# Designing a minibinder against HypA

The target is the hydrogenase maturation nickel metallochaperone HypA from a Euryarchaeota archaeon.

Target sequence: MYKIATEEMAVVAIRNVFAKHRTIASQRLLKSLVDKEMEEGGEPYKIAEKRLRFLTLDNGIATVLIEYRESETKRAISMCPVCGARLKRARNMTVFGGTVTLGYNCPSCGYNTGARRRVPVKYTFIRRK

Starting binder: NLDPLYLMRAFEAVYAKAESILSEEELHAMYDEFEKRFDEADDMEDYAALSDFVQELEEKYLN

The two are predicted to dock like this:
């Protein structure tokens, strides 16, 4: 049975992984490397991918390049699905003098909804300095 | 508080306390429910529901 990593333990493991790897081309690979790093202490610790992504980005350990698929869904959102920060409205002026919402951006990680809600399909993590 | 990081930390505190109270199977089931809800959470409403879930656990185990 797996043990559940604490935030402190996970962050240490994430930093150790990025000390060895400048670029990690998928969330699945990042999880594999971090789980392996935690197991080197002799305990079978695991971390879920979303929690891992949120901790990596929140602690400023890496930035992310996001590959998208267009979605048929037009569900409005206010929270970034990538990092959990609040989204900000992207607006433009209409020819009629008003404004129109073009989409929503995450100022923290760079996620952008586009005109429809775009779905992240791949994350590439790049170590911050 | 609807901050996903705060919710993760609040649950971690419940988990640490519940570890001395629950069987391993019960503890693992509690974690799996939180993880499922956290993984499925997409926007504010989902995180509000998750916050309610964590609050119920806090009342049960943290007094």
């Amino acid at each position: 049975m797996y043990k559940i990593a604490t935030e402190e333990m996970a962050v240490v493991a994430i930093r150790n992984v990025f000390a060895k790897h400048r670029t990690i081309a998928s969330q699945r690979l990042l999880k594999s490397l971090v789980d392996k790093e935690m197991e080197e202490g002799g305990e079978p610790y695991k971390i879920a991918e979303k929690r891992l992504r949120f901790l990596t980005l929140d602690n400023g350990i890496a930035t992310v390049l996001i590959e998208y698929r267009e979605s048929e869904t037009k569900r409005a959102i206010s929270m970034c699905p990538v990092c959990g920060a609040r989204l900000k409205r992207a607006r433009n002026m209409t020819v009629f003098g008003g404004t129109v919402t073009l989409g929503y951006n995450c100022p923290s990680c760079g996620y952008n909804t586009g005109a429809r809600r775009r779905v992240p399909v791949k994350y590439t993590f790049i170590r911050r300095k | 508080n609807l901050d996903p990081l705060y919710l993760m930390r609040a649950f971690e505190a419940v988990y640490a306390k519940a570890e001395s109270i629950l069987s391993e199977e019960e503890l693992h089931a509690m974690y799996d429910e939180f993880e499922k809800r956290f993984d499925e959470a997409d926007d504010m409403e989902d995180y509000a529901a998750l916050s309610d879930f964590v609050q119920e656990l806090e009342e049960k185990y943290l007094n």

All structures and outcomes here come from computed predictions, not from measurements.

## Trial 1: R9F

Is the R9F variant predicted to bind more poorly than the starting design, our reference? Yes, far more poorly. In the binder's first helix, R9 forms a salt bridge with target E7. Phenylalanine is uncharged and only grazes E7, so the lost pairing probably explains the drop.

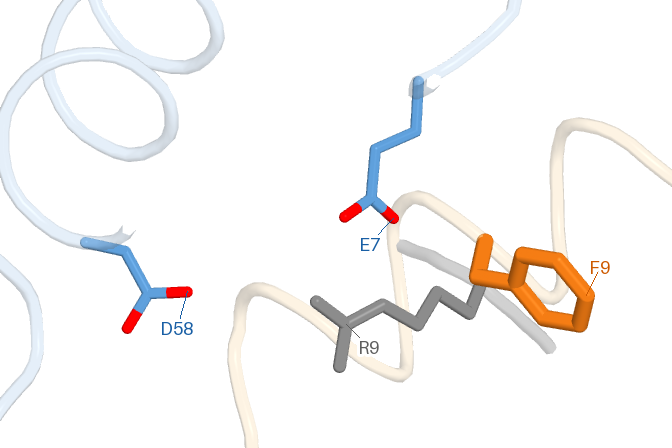
R9F near target E7 and D58, with the old side chain gray, the new one orange and target residues blue. In every panel, a dashed line is a polar contact in that particular model; the text follows the consensus of the predictions, so the two can differ.

## Trial 2: R9Y

In which direction does R9Y push predicted binding? Sharply downward. Tyrosine packs against target E7 and L55 and hydrogen-bonds to D58, but the salt bridge is again missing, and binder E12 loses its hydrogen bond to the target backbone. Neither aromatic ring seems to substitute for arginine's charge.

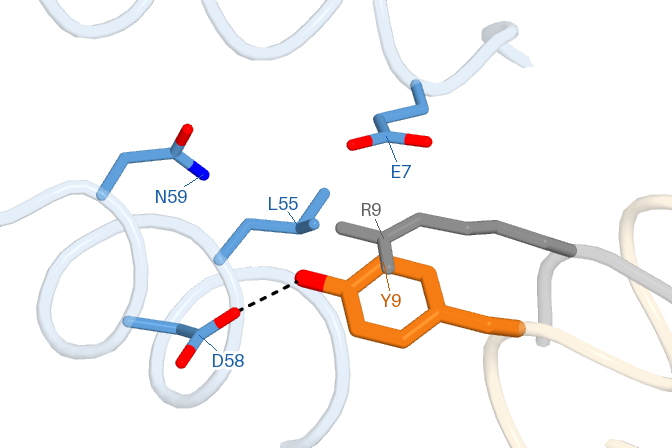
R9Y with target E7, L55, D58 and N59.

## Trial 3: D42E

Does D42E retain, exceed or fall short of the reference's modelled binding? It roughly retains it. Either acid in this binder loop forms a salt bridge with target R117, so the extra length appears tolerated. The reference keeps D42.

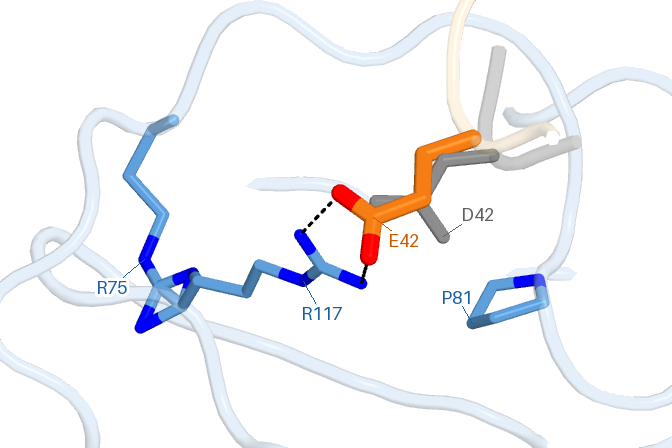
D42E with target R75, P81 and R117.

## Trial 4: D46G

Is D46G predicted to be harmful or helpful? Neither, apparently. Neither aspartate nor glycine at this position in the binder's third helix makes lasting contact with the target, which may be why little changes. The replacement is not kept.

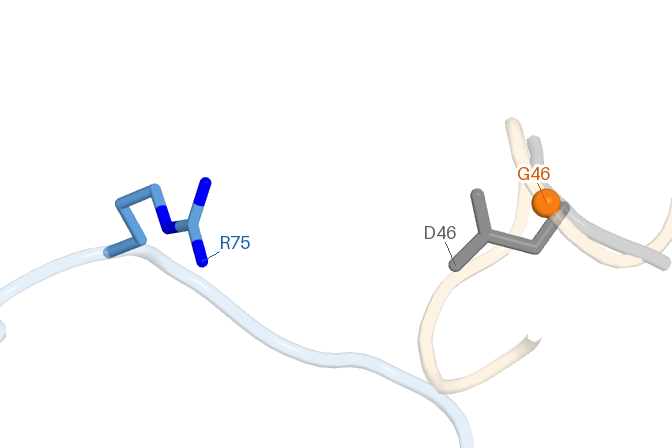
D46G with target R75.

## Trial 5: E24K

How would you characterise the computed effect of E24K? Unfavourable: binding suffers. Glutamate and lysine both rest against target M1 from the binder's second helix. The contacts leave the decline unexplained, although the charge reversal could contribute.

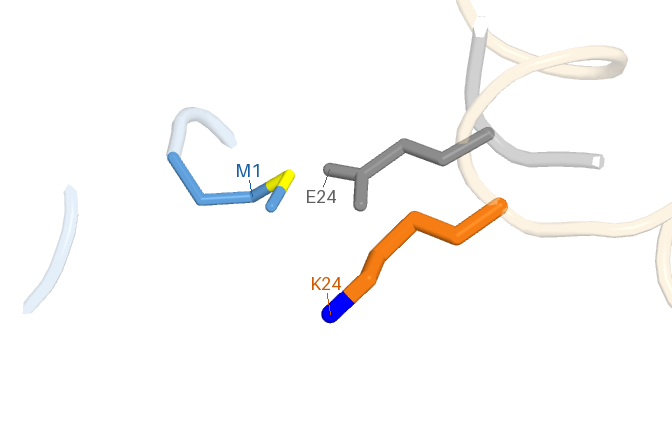
E24K with target M1.

## Trial 6: P4K

Is the P4K variant expected to be a poorer binder than the reference? Yes, much poorer. P4, early in the binder's first helix, packs against target F54 and M79. With lysine, the complex cannot be modelled confidently, so its contacts are unknown. A long, charged side chain plausibly suits this nonpolar patch badly.

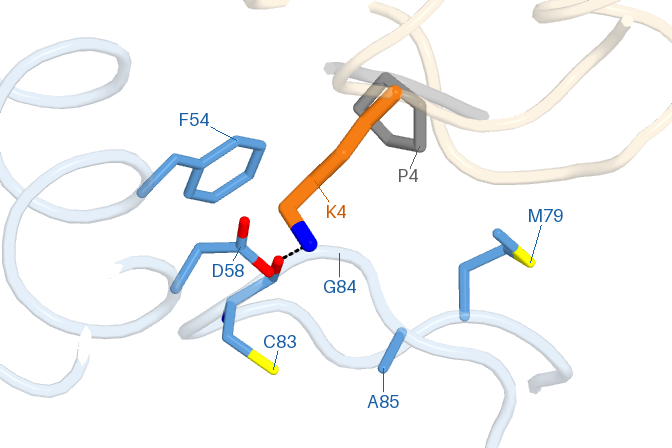
P4K with target F54, D58, M79 and G84.

## Trial 7: Y15K

Which way does Y15K move predicted binding? Upward. In the binder's first helix, tyrosine packs against target I4. Lysine keeps that contact and adds a hydrogen bond to the backbone of target A5, while binder L27 and H28 gain contacts with target I4 and Y2, respectively. This closer hold on the target's N-terminal segment may outweigh having a like charge near target R51. The Y15K variant becomes the reference.

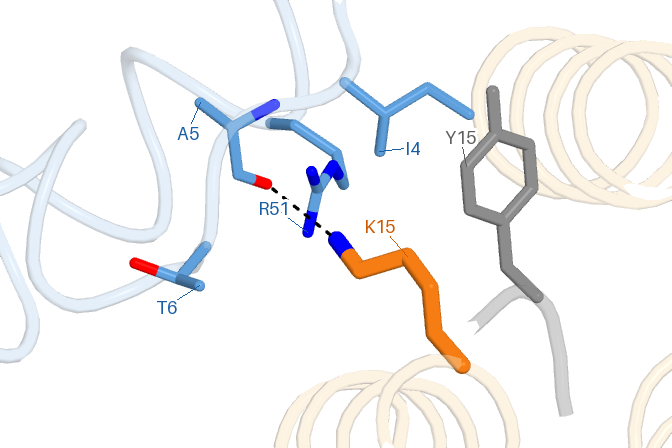
Y15K with target I4, A5, T6 and R51.

## Trial 8: E12G

Does E12G match, exceed or fall short of the new reference's predicted binding? It falls far short. Despite sharing a charge with target E7, this first-helix glutamate packs against T6 and E7 and hydrogen-bonds to the E7 backbone. Glycine keeps none of these contacts, and binder K15 loses its hydrogen bond too. Glycine's flexibility may also loosen the helix.

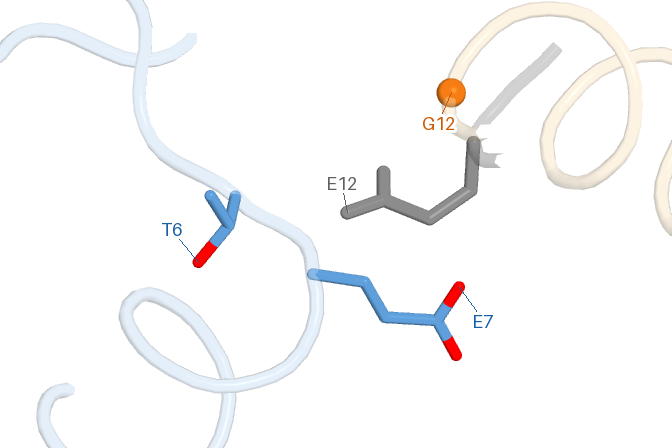
E12G with target T6 and E7.

## Trial 9: Y31F

Does the model find Y31F harmful or helpful? Very harmful, apparently. From the binder's second helix, Y31 packs against target Y2, I4 and K46 and hydrogen-bonds to the K46 backbone. Phenylalanine retains only the I4 contact. Since the residues differ by just a hydroxyl, that group probably anchors the ring.

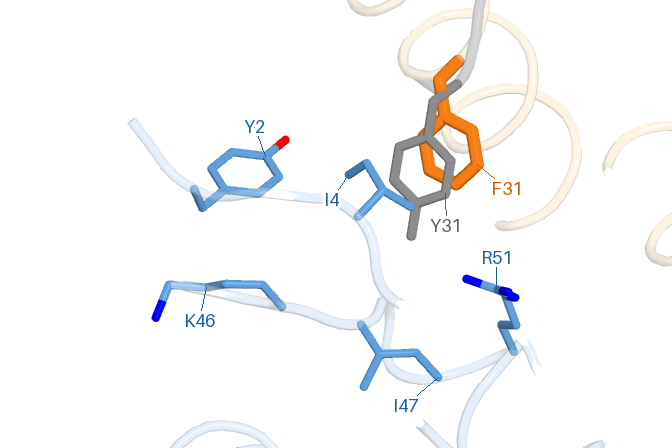
Y31F with target Y2, I4, K46 and R51.

## Trial 10: D32R

What is the effect of D32R on modelled binding? Unfavourable: binding weakens. D32, in the binder's second helix, packs against and hydrogen-bonds to target Y2 and forms a salt bridge with K46. Arginine holds neither partner, suggesting that the site prefers a short, acidic side chain.

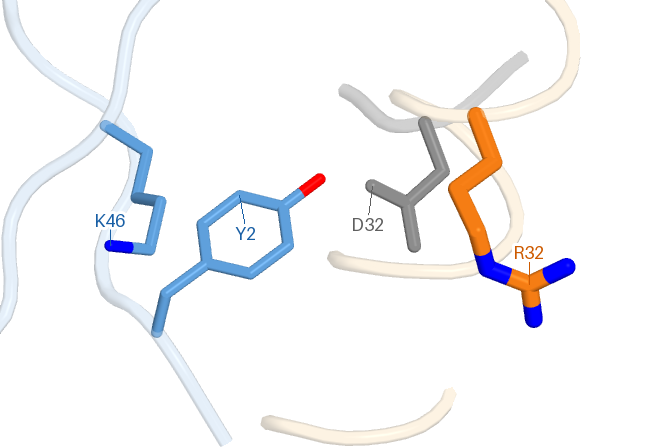
D32R with target Y2 and K46.

## Trial 11: L5K

Is the L5K variant a poorer binder than the reference in the prediction? Yes, by a wide margin. Leucine in the binder's first helix lies against target F54 and D58. Lysine gains a salt bridge with D58 but gives up F54. The new charge pair apparently cannot repay the lost nonpolar packing.

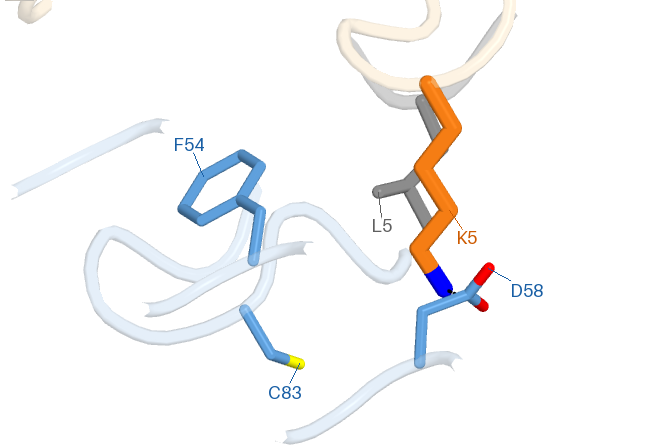
L5K with target F54, D58 and C83.

## Trial 12: P4S

In which direction does P4S push computed binding? Steeply downward. In the current reference, proline packs against target F54, M79 and G84. Serine still touches F54 and hydrogen-bonds to the G84 backbone, but loses M79. Together with P4K, this suggests that proline's compact, nonpolar ring matters.

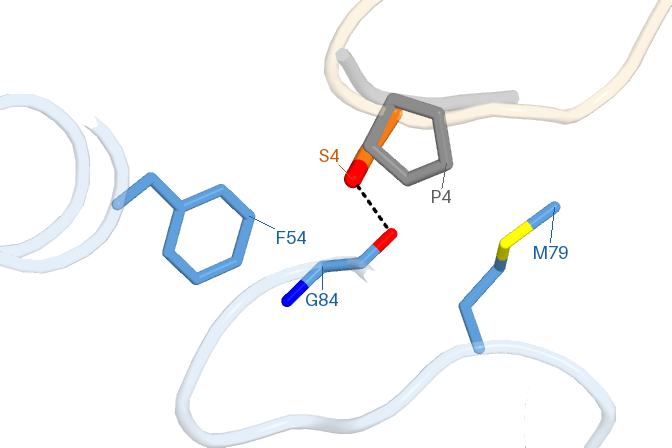
P4S with target F54, M79 and G84.

## Trial 13: D39S

Does D39S retain, exceed or fall short of the reference's expected binding? It falls short. Aspartate, late in the binder's second helix, packs against target A48, whereas serine only brushes K50. Binder L27 and H28 also lose contact with target I4, so the cost may extend along the helix.

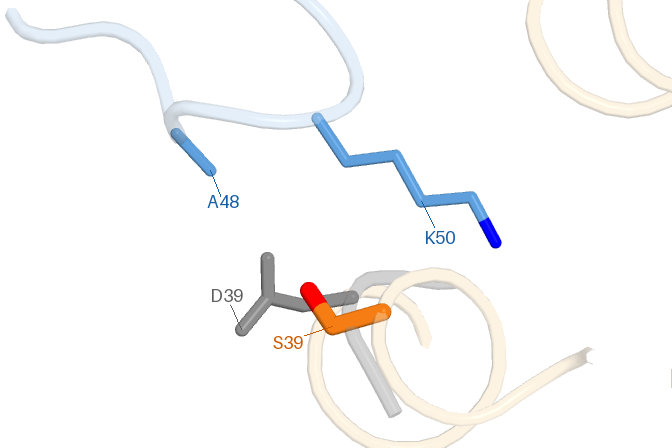
D39S with target A48 and K50.

## Trial 14: D32Y

Is D32Y harmful or helpful to predicted binding? Strongly harmful, apparently. Like arginine, tyrosine forfeits aspartate's contacts with target Y2 and K46, and binder K15 again loses its hydrogen bond. Losing the acid seems costly even when no positive charge takes its place.

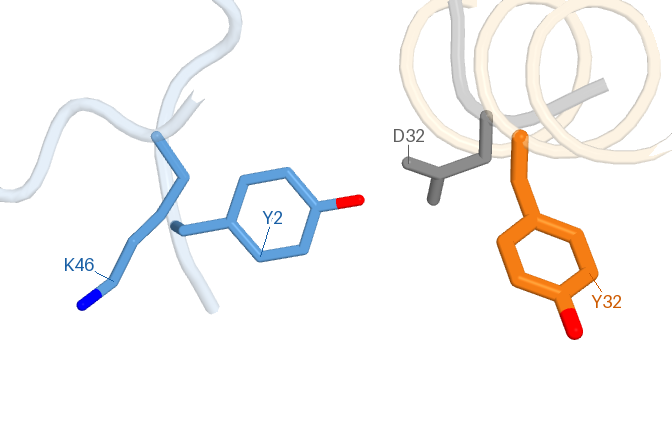
D32Y with target Y2 and K46.

## Trial 15: F34L

How would you describe the predicted effect of F34L? Unfavourable: binding declines. F34, in the binder's second helix, only skims target R51, and leucine has no persistent target contact. Binder M8, however, loses its packing against target F54 and L55, so the larger ring may support the interface indirectly.

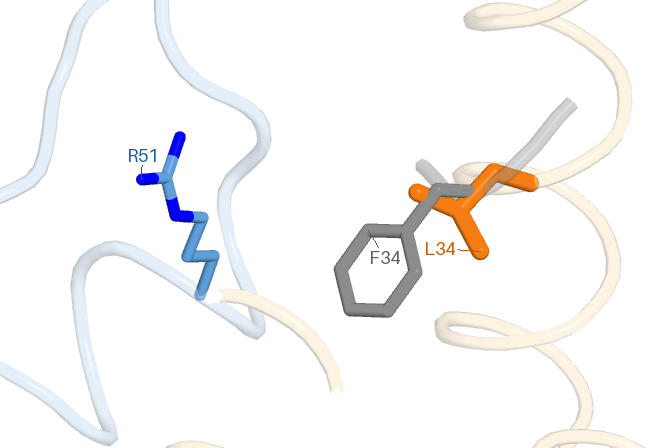
F34L with target R51.

## Trial 16: M44D

Is the M44D variant predicted to bind more poorly than the reference? No, it is a better binder. At the start of the binder's third helix, methionine makes only glancing contact with target S78 and M79. Aspartate packs against I77 and S78 and hydrogen-bonds to the side chain and backbone of S78, while its own backbone bonds to that of A76. A short hydrogen-bond acceptor appears to suit this target loop. The replacement is kept.

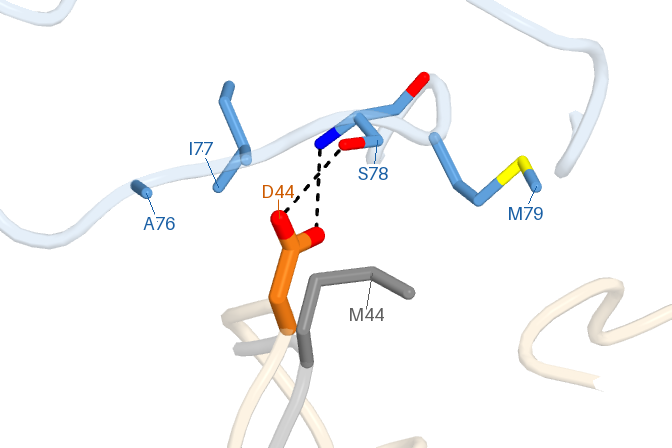
M44D with target A76, I77, S78 and M79.

## The final design

The best design is Y15K/M44D. It is predicted to bind far better than the starting design, with a confidently modelled interface.

Final binder: NLDPLYLMRAFEAVKAKAESILSEEELHAMYDEFEKRFDEADDDEDYAALSDFVQELEEKYLN

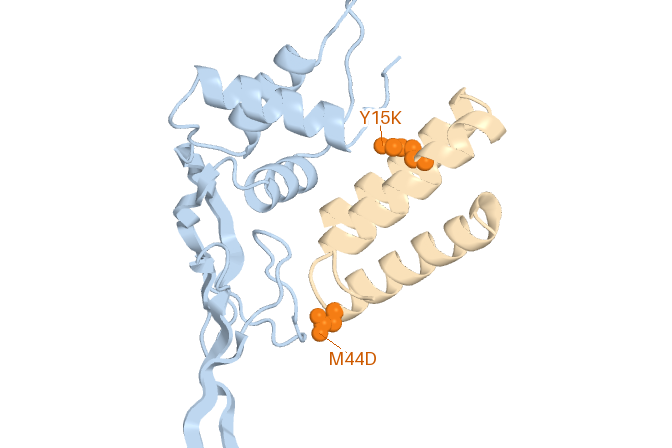
The final complex, with the target pale blue, the binder pale orange and the side chains of Y15K/M44D as orange spheres.

## What this target wants

The predictions favour nonpolar packing around target F54, supplied by binder P4, L5, M8 and F38, with F34 as a likely support. Along the target's N-terminal segment and K46, they favour side chains that both pack and hydrogen-bond: binder E12, K15, Y31 and D32. Arginine at position 9 fares far better than either aromatic tried, although it is not among the final model's contacts.

Near the target loop from R75 to S78, the predictions favour aspartate at binder position 44. In the final model, neighbouring D43 and E45 pair with target R75, while binder position 42 reaches R117 and tolerates either acid.

The computed results argue against lysine at binder positions 4, 5 or 24, serine at 4 or 39, glycine at 12, bulky replacements for D32 and removal of the Y31 hydroxyl. A new hydrogen bond or salt bridge is no guarantee of better predicted binding when it displaces existing contacts.